# Nanobody mutations against a Flavobacteriaceae gliding motility-associated protein

The target was a gliding motility-associated C-terminal domain-containing protein from Flavobacteriaceae, possibly a single domain of it. Its site comprised strands and loops bearing aromatic, aliphatic and charged side chains.

Target sequence: DNDGIPDYLDTDETVTIYNEFTPNGDGDNDTFYIEFIERYPNNNLEIYNRWGNLIYSKKGYDNTFKGVSNGRLNIDENSKLPVGTYFYVLDLGESGKEPLKGWLYINR

Starting nanobody: QVQLQESGGGLVQPGGSLRLSCAASGDISSIVFIGWYRQSPGKQRELVATIFDLGGAEHVYSVKGRFTISRENAKNAWYLQMNSLKPEDTGVYYCHARLLRRLESWGQGTQVTVSS

Numbering runs sequentially along each chain, without an antibody scheme. Each candidate was compared with the parent sequence, the best design up to that point. All structures, gains, losses and ties were computed estimates, not measurements.

## Leu100 to Phe

Mutating CDR3 Leu100 to Phe ranked higher and was carried forward. Leucine had rested against target Val89 and Pro99. The ring kept Val89 and traded Pro99 for Asn44, Glu46 and Asp91, probably covering more of the strands.

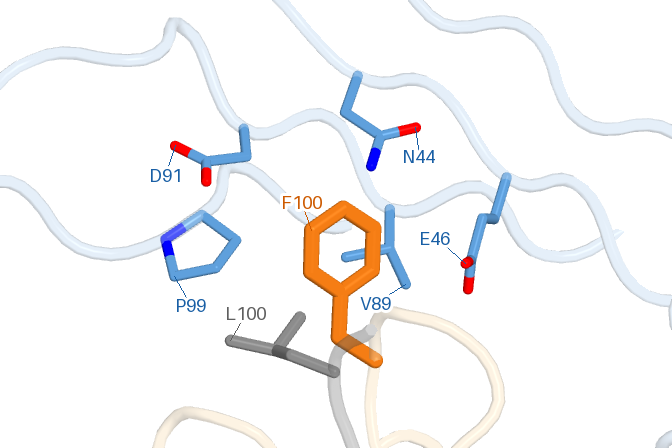
Leu100 (gray) to Phe (orange), with target Asn44, Glu46, Val89, Asp91 and Pro99 in blue. Each close-up shows one of several predicted models, with close polar atoms joined by dashes; a bond that most other predictions lack is treated as absent in the text.

## Leu54 to Gly

In CDR2, Leu54 to Gly scored far below the parent sequence. Leucine had packed against target Phe87 and Lys101. Removing that side chain plausibly cost hydrophobic contact, but the candidate could not be placed reliably on the target.

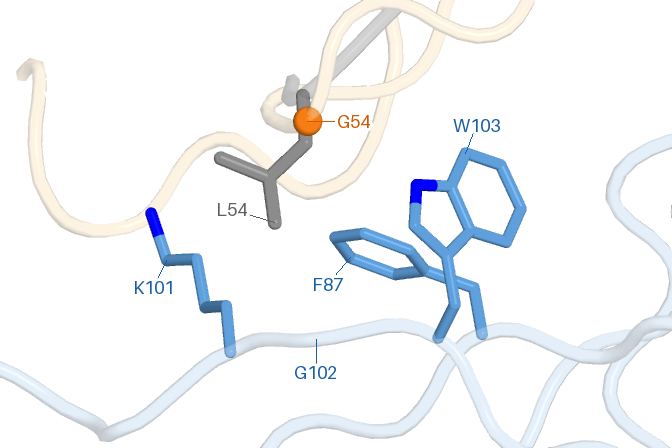
Binder Leu54 to Gly, with target Phe87, Lys101, Gly102 and Trp103.

## Arg101 to Lys

Arg101 to Lys, in CDR3, ranked about level, so arginine stayed. The backbone hydrogen bond to target Glu46 survived while the salt bridge to Asp91 disappeared, suggesting that the bridge contributed little.

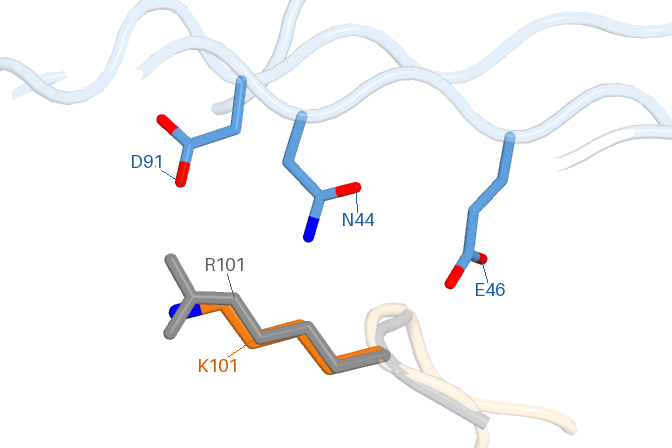
Binder Arg101 to Lys, with target Asn44, Glu46 and Asp91.

## Phe52 to Leu

The CDR2 candidate Phe52 to Leu ranked lower. Phenylalanine had spanned target Tyr48, Arg50, Gly52, Phe87 and Trp103, whereas the smaller leucine reached only Phe87 and Trp103. A new contact between binder Leu54 and target Gly102 apparently did not compensate.

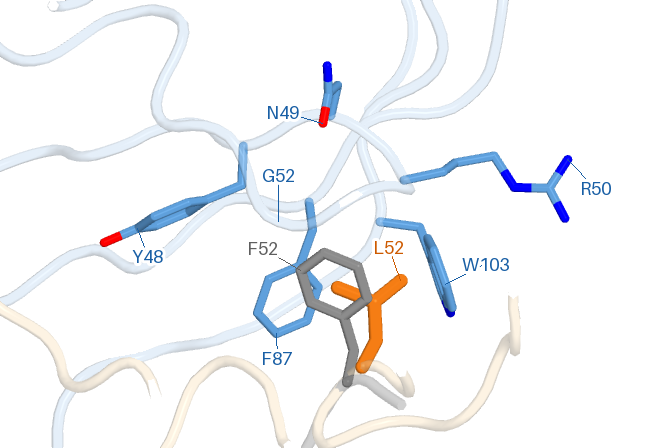
Phe52 to Leu, with target Tyr48, Arg50, Gly52, Phe87 and Trp103.

## Leu54 to Gln

Changing binder Leu54 to Gln lowered the ranking. Glutamine still met target Phe87, but replaced packing against Lys101 with a hydrogen bond to its backbone. A polar amide seemed a poor substitute for hydrocarbon beside a ring and lysine's aliphatic stem.

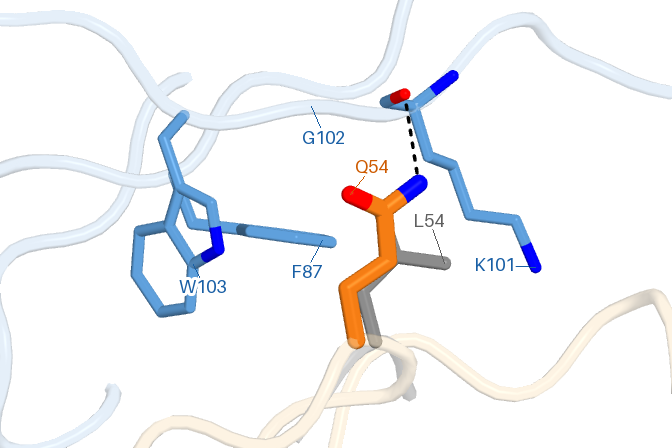
Binder Leu54 to Gln, with target Phe87, Lys101, Gly102 and Trp103.

## His59 to Asn

With CDR2 His59 mutated to Asn, the design ranked far lower. Histidine had only grazed target Trp51, while asparagine lay against Trp103 in a shifted pose. New contacts formed elsewhere, but binder Asp53 stopped packing against target Lys101, and binder Glu58 lost its packing and salt bridge with target Arg50. Those losses may explain the drop.

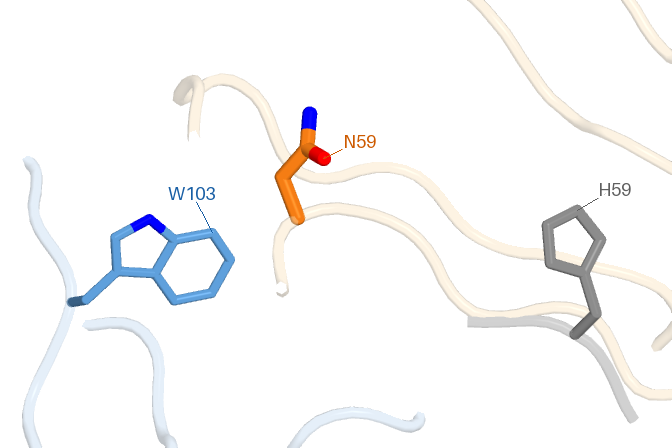
His59 to Asn beside target Trp103, with the old binder overlaid on the new pose.

## Phe52 to Tyr

Phe52 to Tyr in CDR2 scored far below the parent sequence. Tyrosine kept most ring contacts and hydrogen-bonded to the backbone of target Asn49 and Gly52. However, binder Phe33 lost its packing with target Tyr48, and binder Arg102 its bond to target Ser57. Accommodating the hydroxyl may have disturbed the surrounding fit.

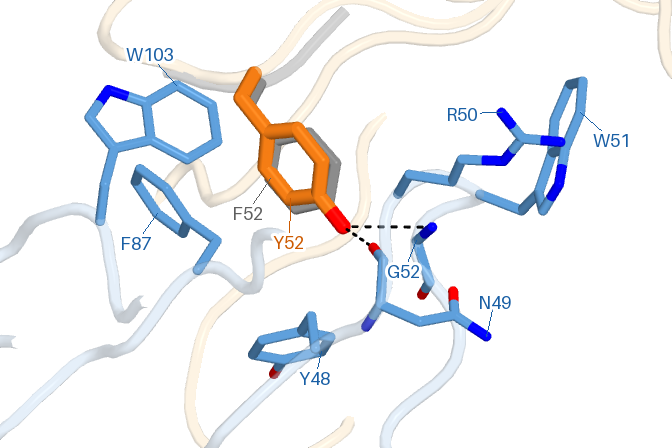
Phe52 to Tyr, with target Tyr48, Asn49, Arg50, Gly52, Phe87 and Trp103.

## Leu103 to Arg

The ranking hardly moved with CDR3 Leu103 to Arg, which was not kept. Neither side chain engaged the target consistently. The hydrogen bond from binder Arg102 to target Ser57 vanished at little apparent cost.

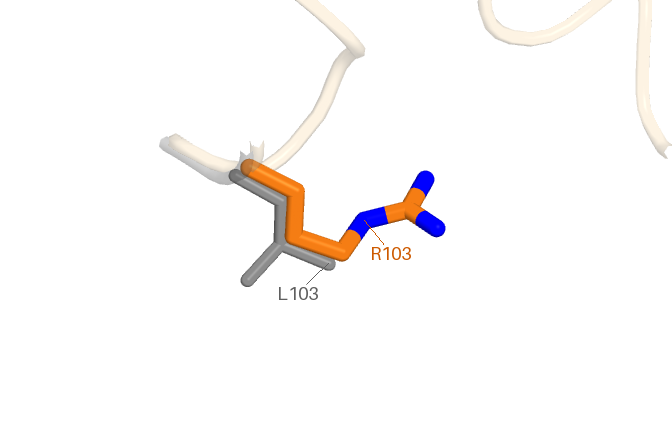
Binder Leu103 to Arg, with no target residue near enough to draw.

## Gly55 to Arg

Gly55 to Arg, in CDR2, ranked far lower. Glycine had brushed target Trp103, and arginine only skimmed Glu98 in an altered pose. Despite some new packing, binder Ser29 lost its backbone hydrogen bond to target Lys101, and binder Val32 and Phe52 came off target Phe87 and Tyr48, respectively. The original arrangement probably lacked room for a large side chain.

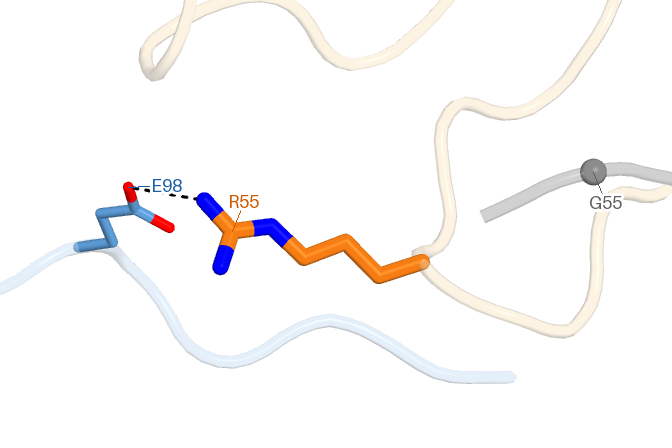
Gly55 to Arg near target Glu98, with the old binder overlaid on the new pose.

## Arg102 to Gln

The CDR3 mutation Arg102 to Gln scored above the parent sequence and was kept alongside Phe100. Both residues packed against the target's own Leu54, but the hydrogen bond to target Ser57 gave way to a backbone bond to Glu46. The shorter, neutral side chain may have let the loop settle against the strand.

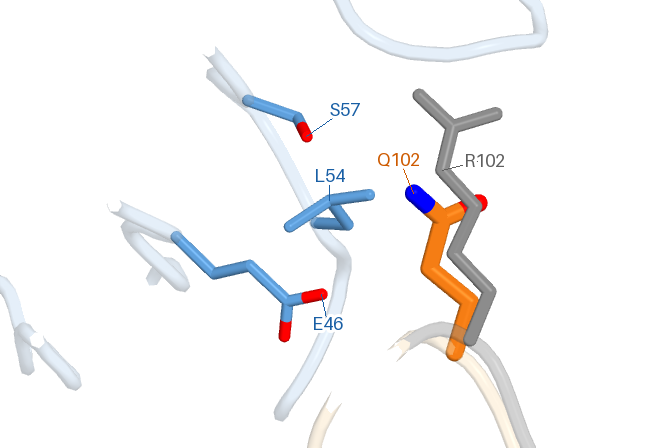
Arg102 to Gln, with target Glu46, Leu54 and Ser57.

## Ile31 to Phe

In CDR1, Ile31 to Phe ranked lower. The backbone hydrogen bond to target Lys101 dwindled to a glancing contact. Binder Ser29, Val32 and Phe52 also lost packing with target Glu98, Phe87 and Tyr48, respectively, while other contacts formed. The bulkier ring seemed to unsettle its neighbours.

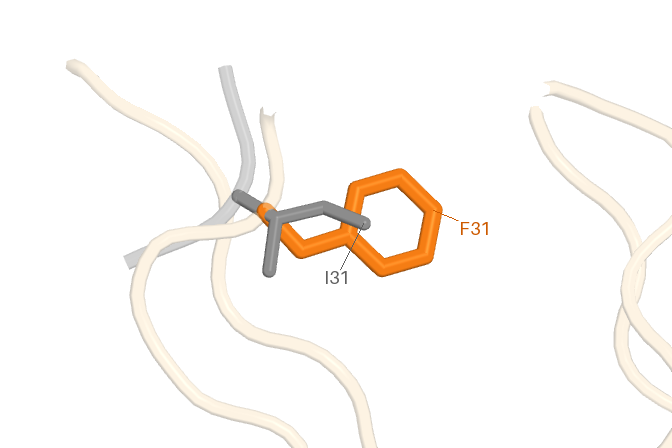
Ile31 to Phe, with no target residue near enough to draw.

## Leu54 to Phe

Mutating binder Leu54 to Phe put the candidate far below the parent sequence. The ring retained target Lys101 but lost Phe87, and framework Leu47 parted from target Trp51. Hydrophobicity alone was apparently insufficient at this CDR2 position.

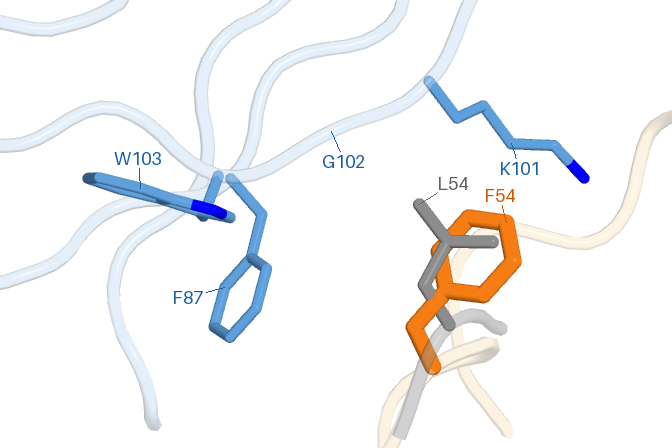
Binder Leu54 to Phe, with target Phe87, Lys101, Gly102 and Trp103.

## Leu54 to Ile

Binder Leu54 to Ile ranked lower. Isoleucine kept target Phe87 and Lys101 and added Gly102 and Trp103, so the contacts did not explain the result. Branching closer to the backbone may have suited the loop less well.

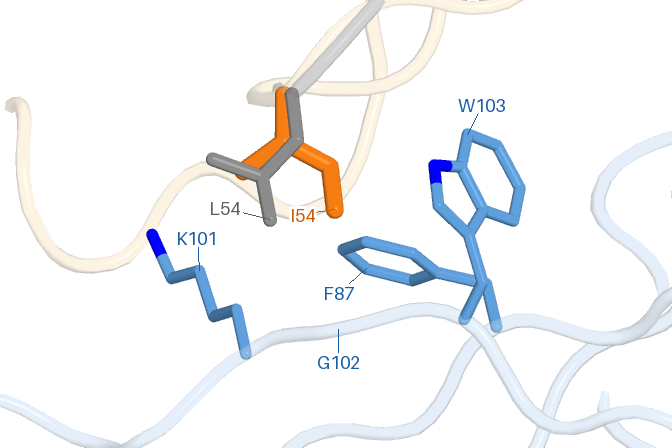
Binder Leu54 to Ile, with target Phe87, Lys101, Gly102 and Trp103.

## Phe100 to Leu

Reverting CDR3 Phe100 to Leu scored about even, and phenylalanine stayed. Leucine gave up target Asn44, Glu46 and Asp91, kept Val89 and regained Pro99. Binder Arg101 gained packing with target Asn44 and a hydrogen bond to the Asn42 backbone, perhaps offsetting the ring's earlier advantage now that Gln102 was present.

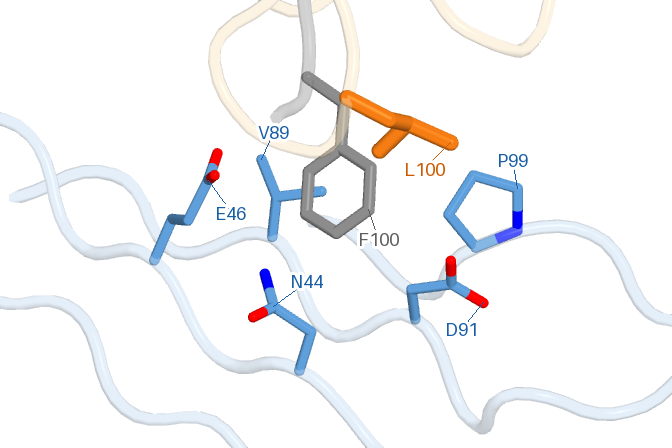
Phe100 to Leu, with target Asn44, Glu46, Val89, Asp91 and Pro99.

## Phe100 to Trp

At the same position, Phe100 to Trp scored below the parent sequence. Tryptophan held all of phenylalanine's contacts and added target Pro99. No lost contact accounted for the decline, though the larger ring may have fitted less comfortably.

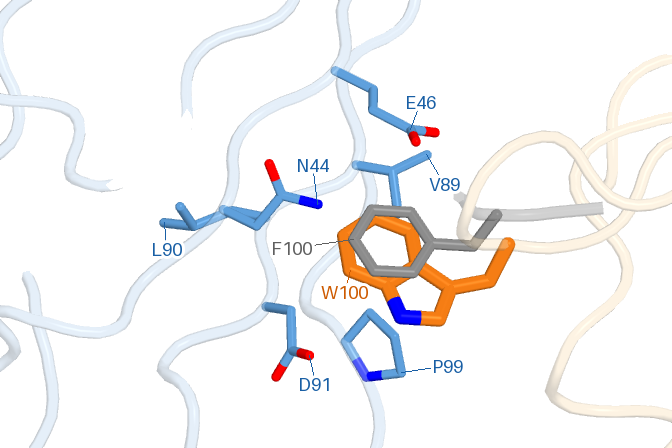
Phe100 to Trp, with target Asn44, Glu46, Val89, Asp91 and Pro99.

## Thr50 to Leu

Thr50 to Leu, in CDR2, ranked far higher and was carried forward. Threonine had scarcely reached target Arg50 and Trp51, whereas leucine packed against Trp51, plausibly giving the indole a better nonpolar partner. Binder Arg98 also gained a hydrogen bond to target Tyr48.

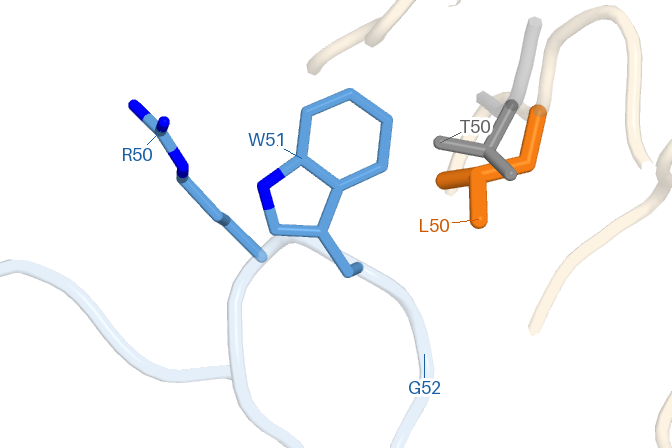
Thr50 to Leu, with target Arg50, Trp51 and Gly52.

## Gly55 to Trp

The CDR2 candidate Gly55 to Trp scored far below the parent sequence. Glycine's light touch on target Trp103 was lost, and tryptophan found no stable partner. The pose shifted, adding contacts elsewhere but breaking binder Asp53's packing with target Lys101 and binder Glu58's packing and salt bridge with target Arg50. As with arginine, bulk here appeared to displace the binder.

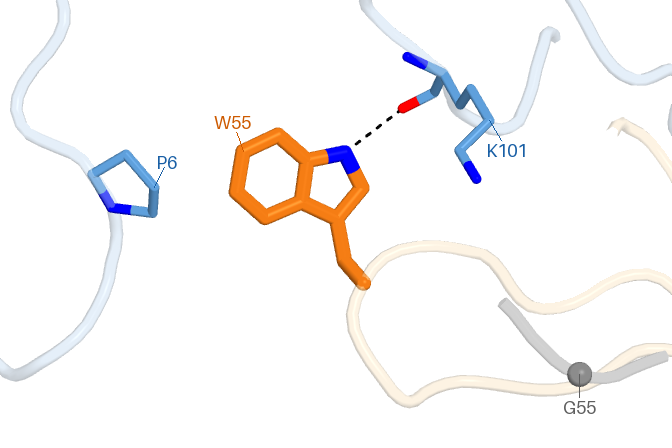
Gly55 to Trp near target Pro6 and Lys101, with the old binder overlaid on the new pose.

## Thr50 to Leu, Leu100 to Phe and Arg102 to Gln together

The best design combined these mutations, ranked far higher than the starting nanobody and had a confidently predicted interface.

Final sequence: QVQLQESGGGLVQPGGSLRLSCAASGDISSIVFIGWYRQSPGKQRELVALIFDLGGAEHVYSVKGRFTISRENAKNAWYLQMNSLKPEDTGVYYCHARLFRQLESWGQGTQVTVSS

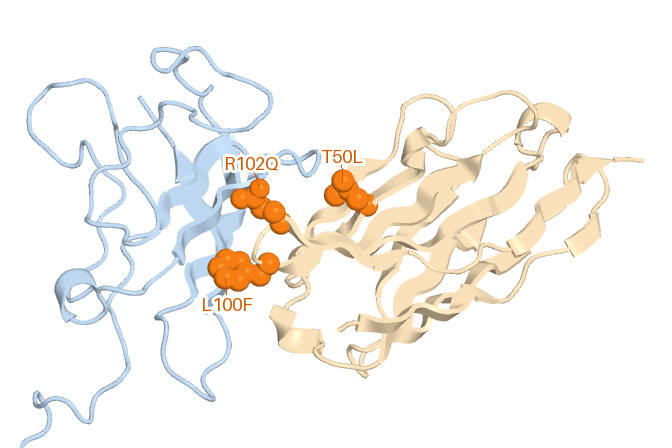
The final complex, with the target pale blue, the binder pale orange and the mutated side chains as orange spheres.

## What the predictions favored

The predictions favored closely fitted nonpolar side chains in CDR2: Leu50 against target Trp51, Phe52 among target Tyr48, Arg50, Phe87 and Trp103, and Leu54 against target Phe87 and Lys101. In CDR3 they favored glutamine over arginine at 102, and with it either phenylalanine or leucine at 100. Lysine at binder 101 and arginine at 103 were tolerated.

Around this core, the best design retained CDR1 backbone hydrogen bonds to target Lys101, packing by binder Val32 and Phe33 against target Tyr48, and salt bridges from binder Asp53 and Glu58 to target Lys101 and Arg50, respectively.

On the binder, the predictions disfavored bulk at Gly55, phenylalanine at 31, asparagine at 59, tryptophan at 100 and every replacement tried for Phe52 or Leu54. Extra contacts alone were a poor guide, as the favored mutations added theirs while leaving the core in place.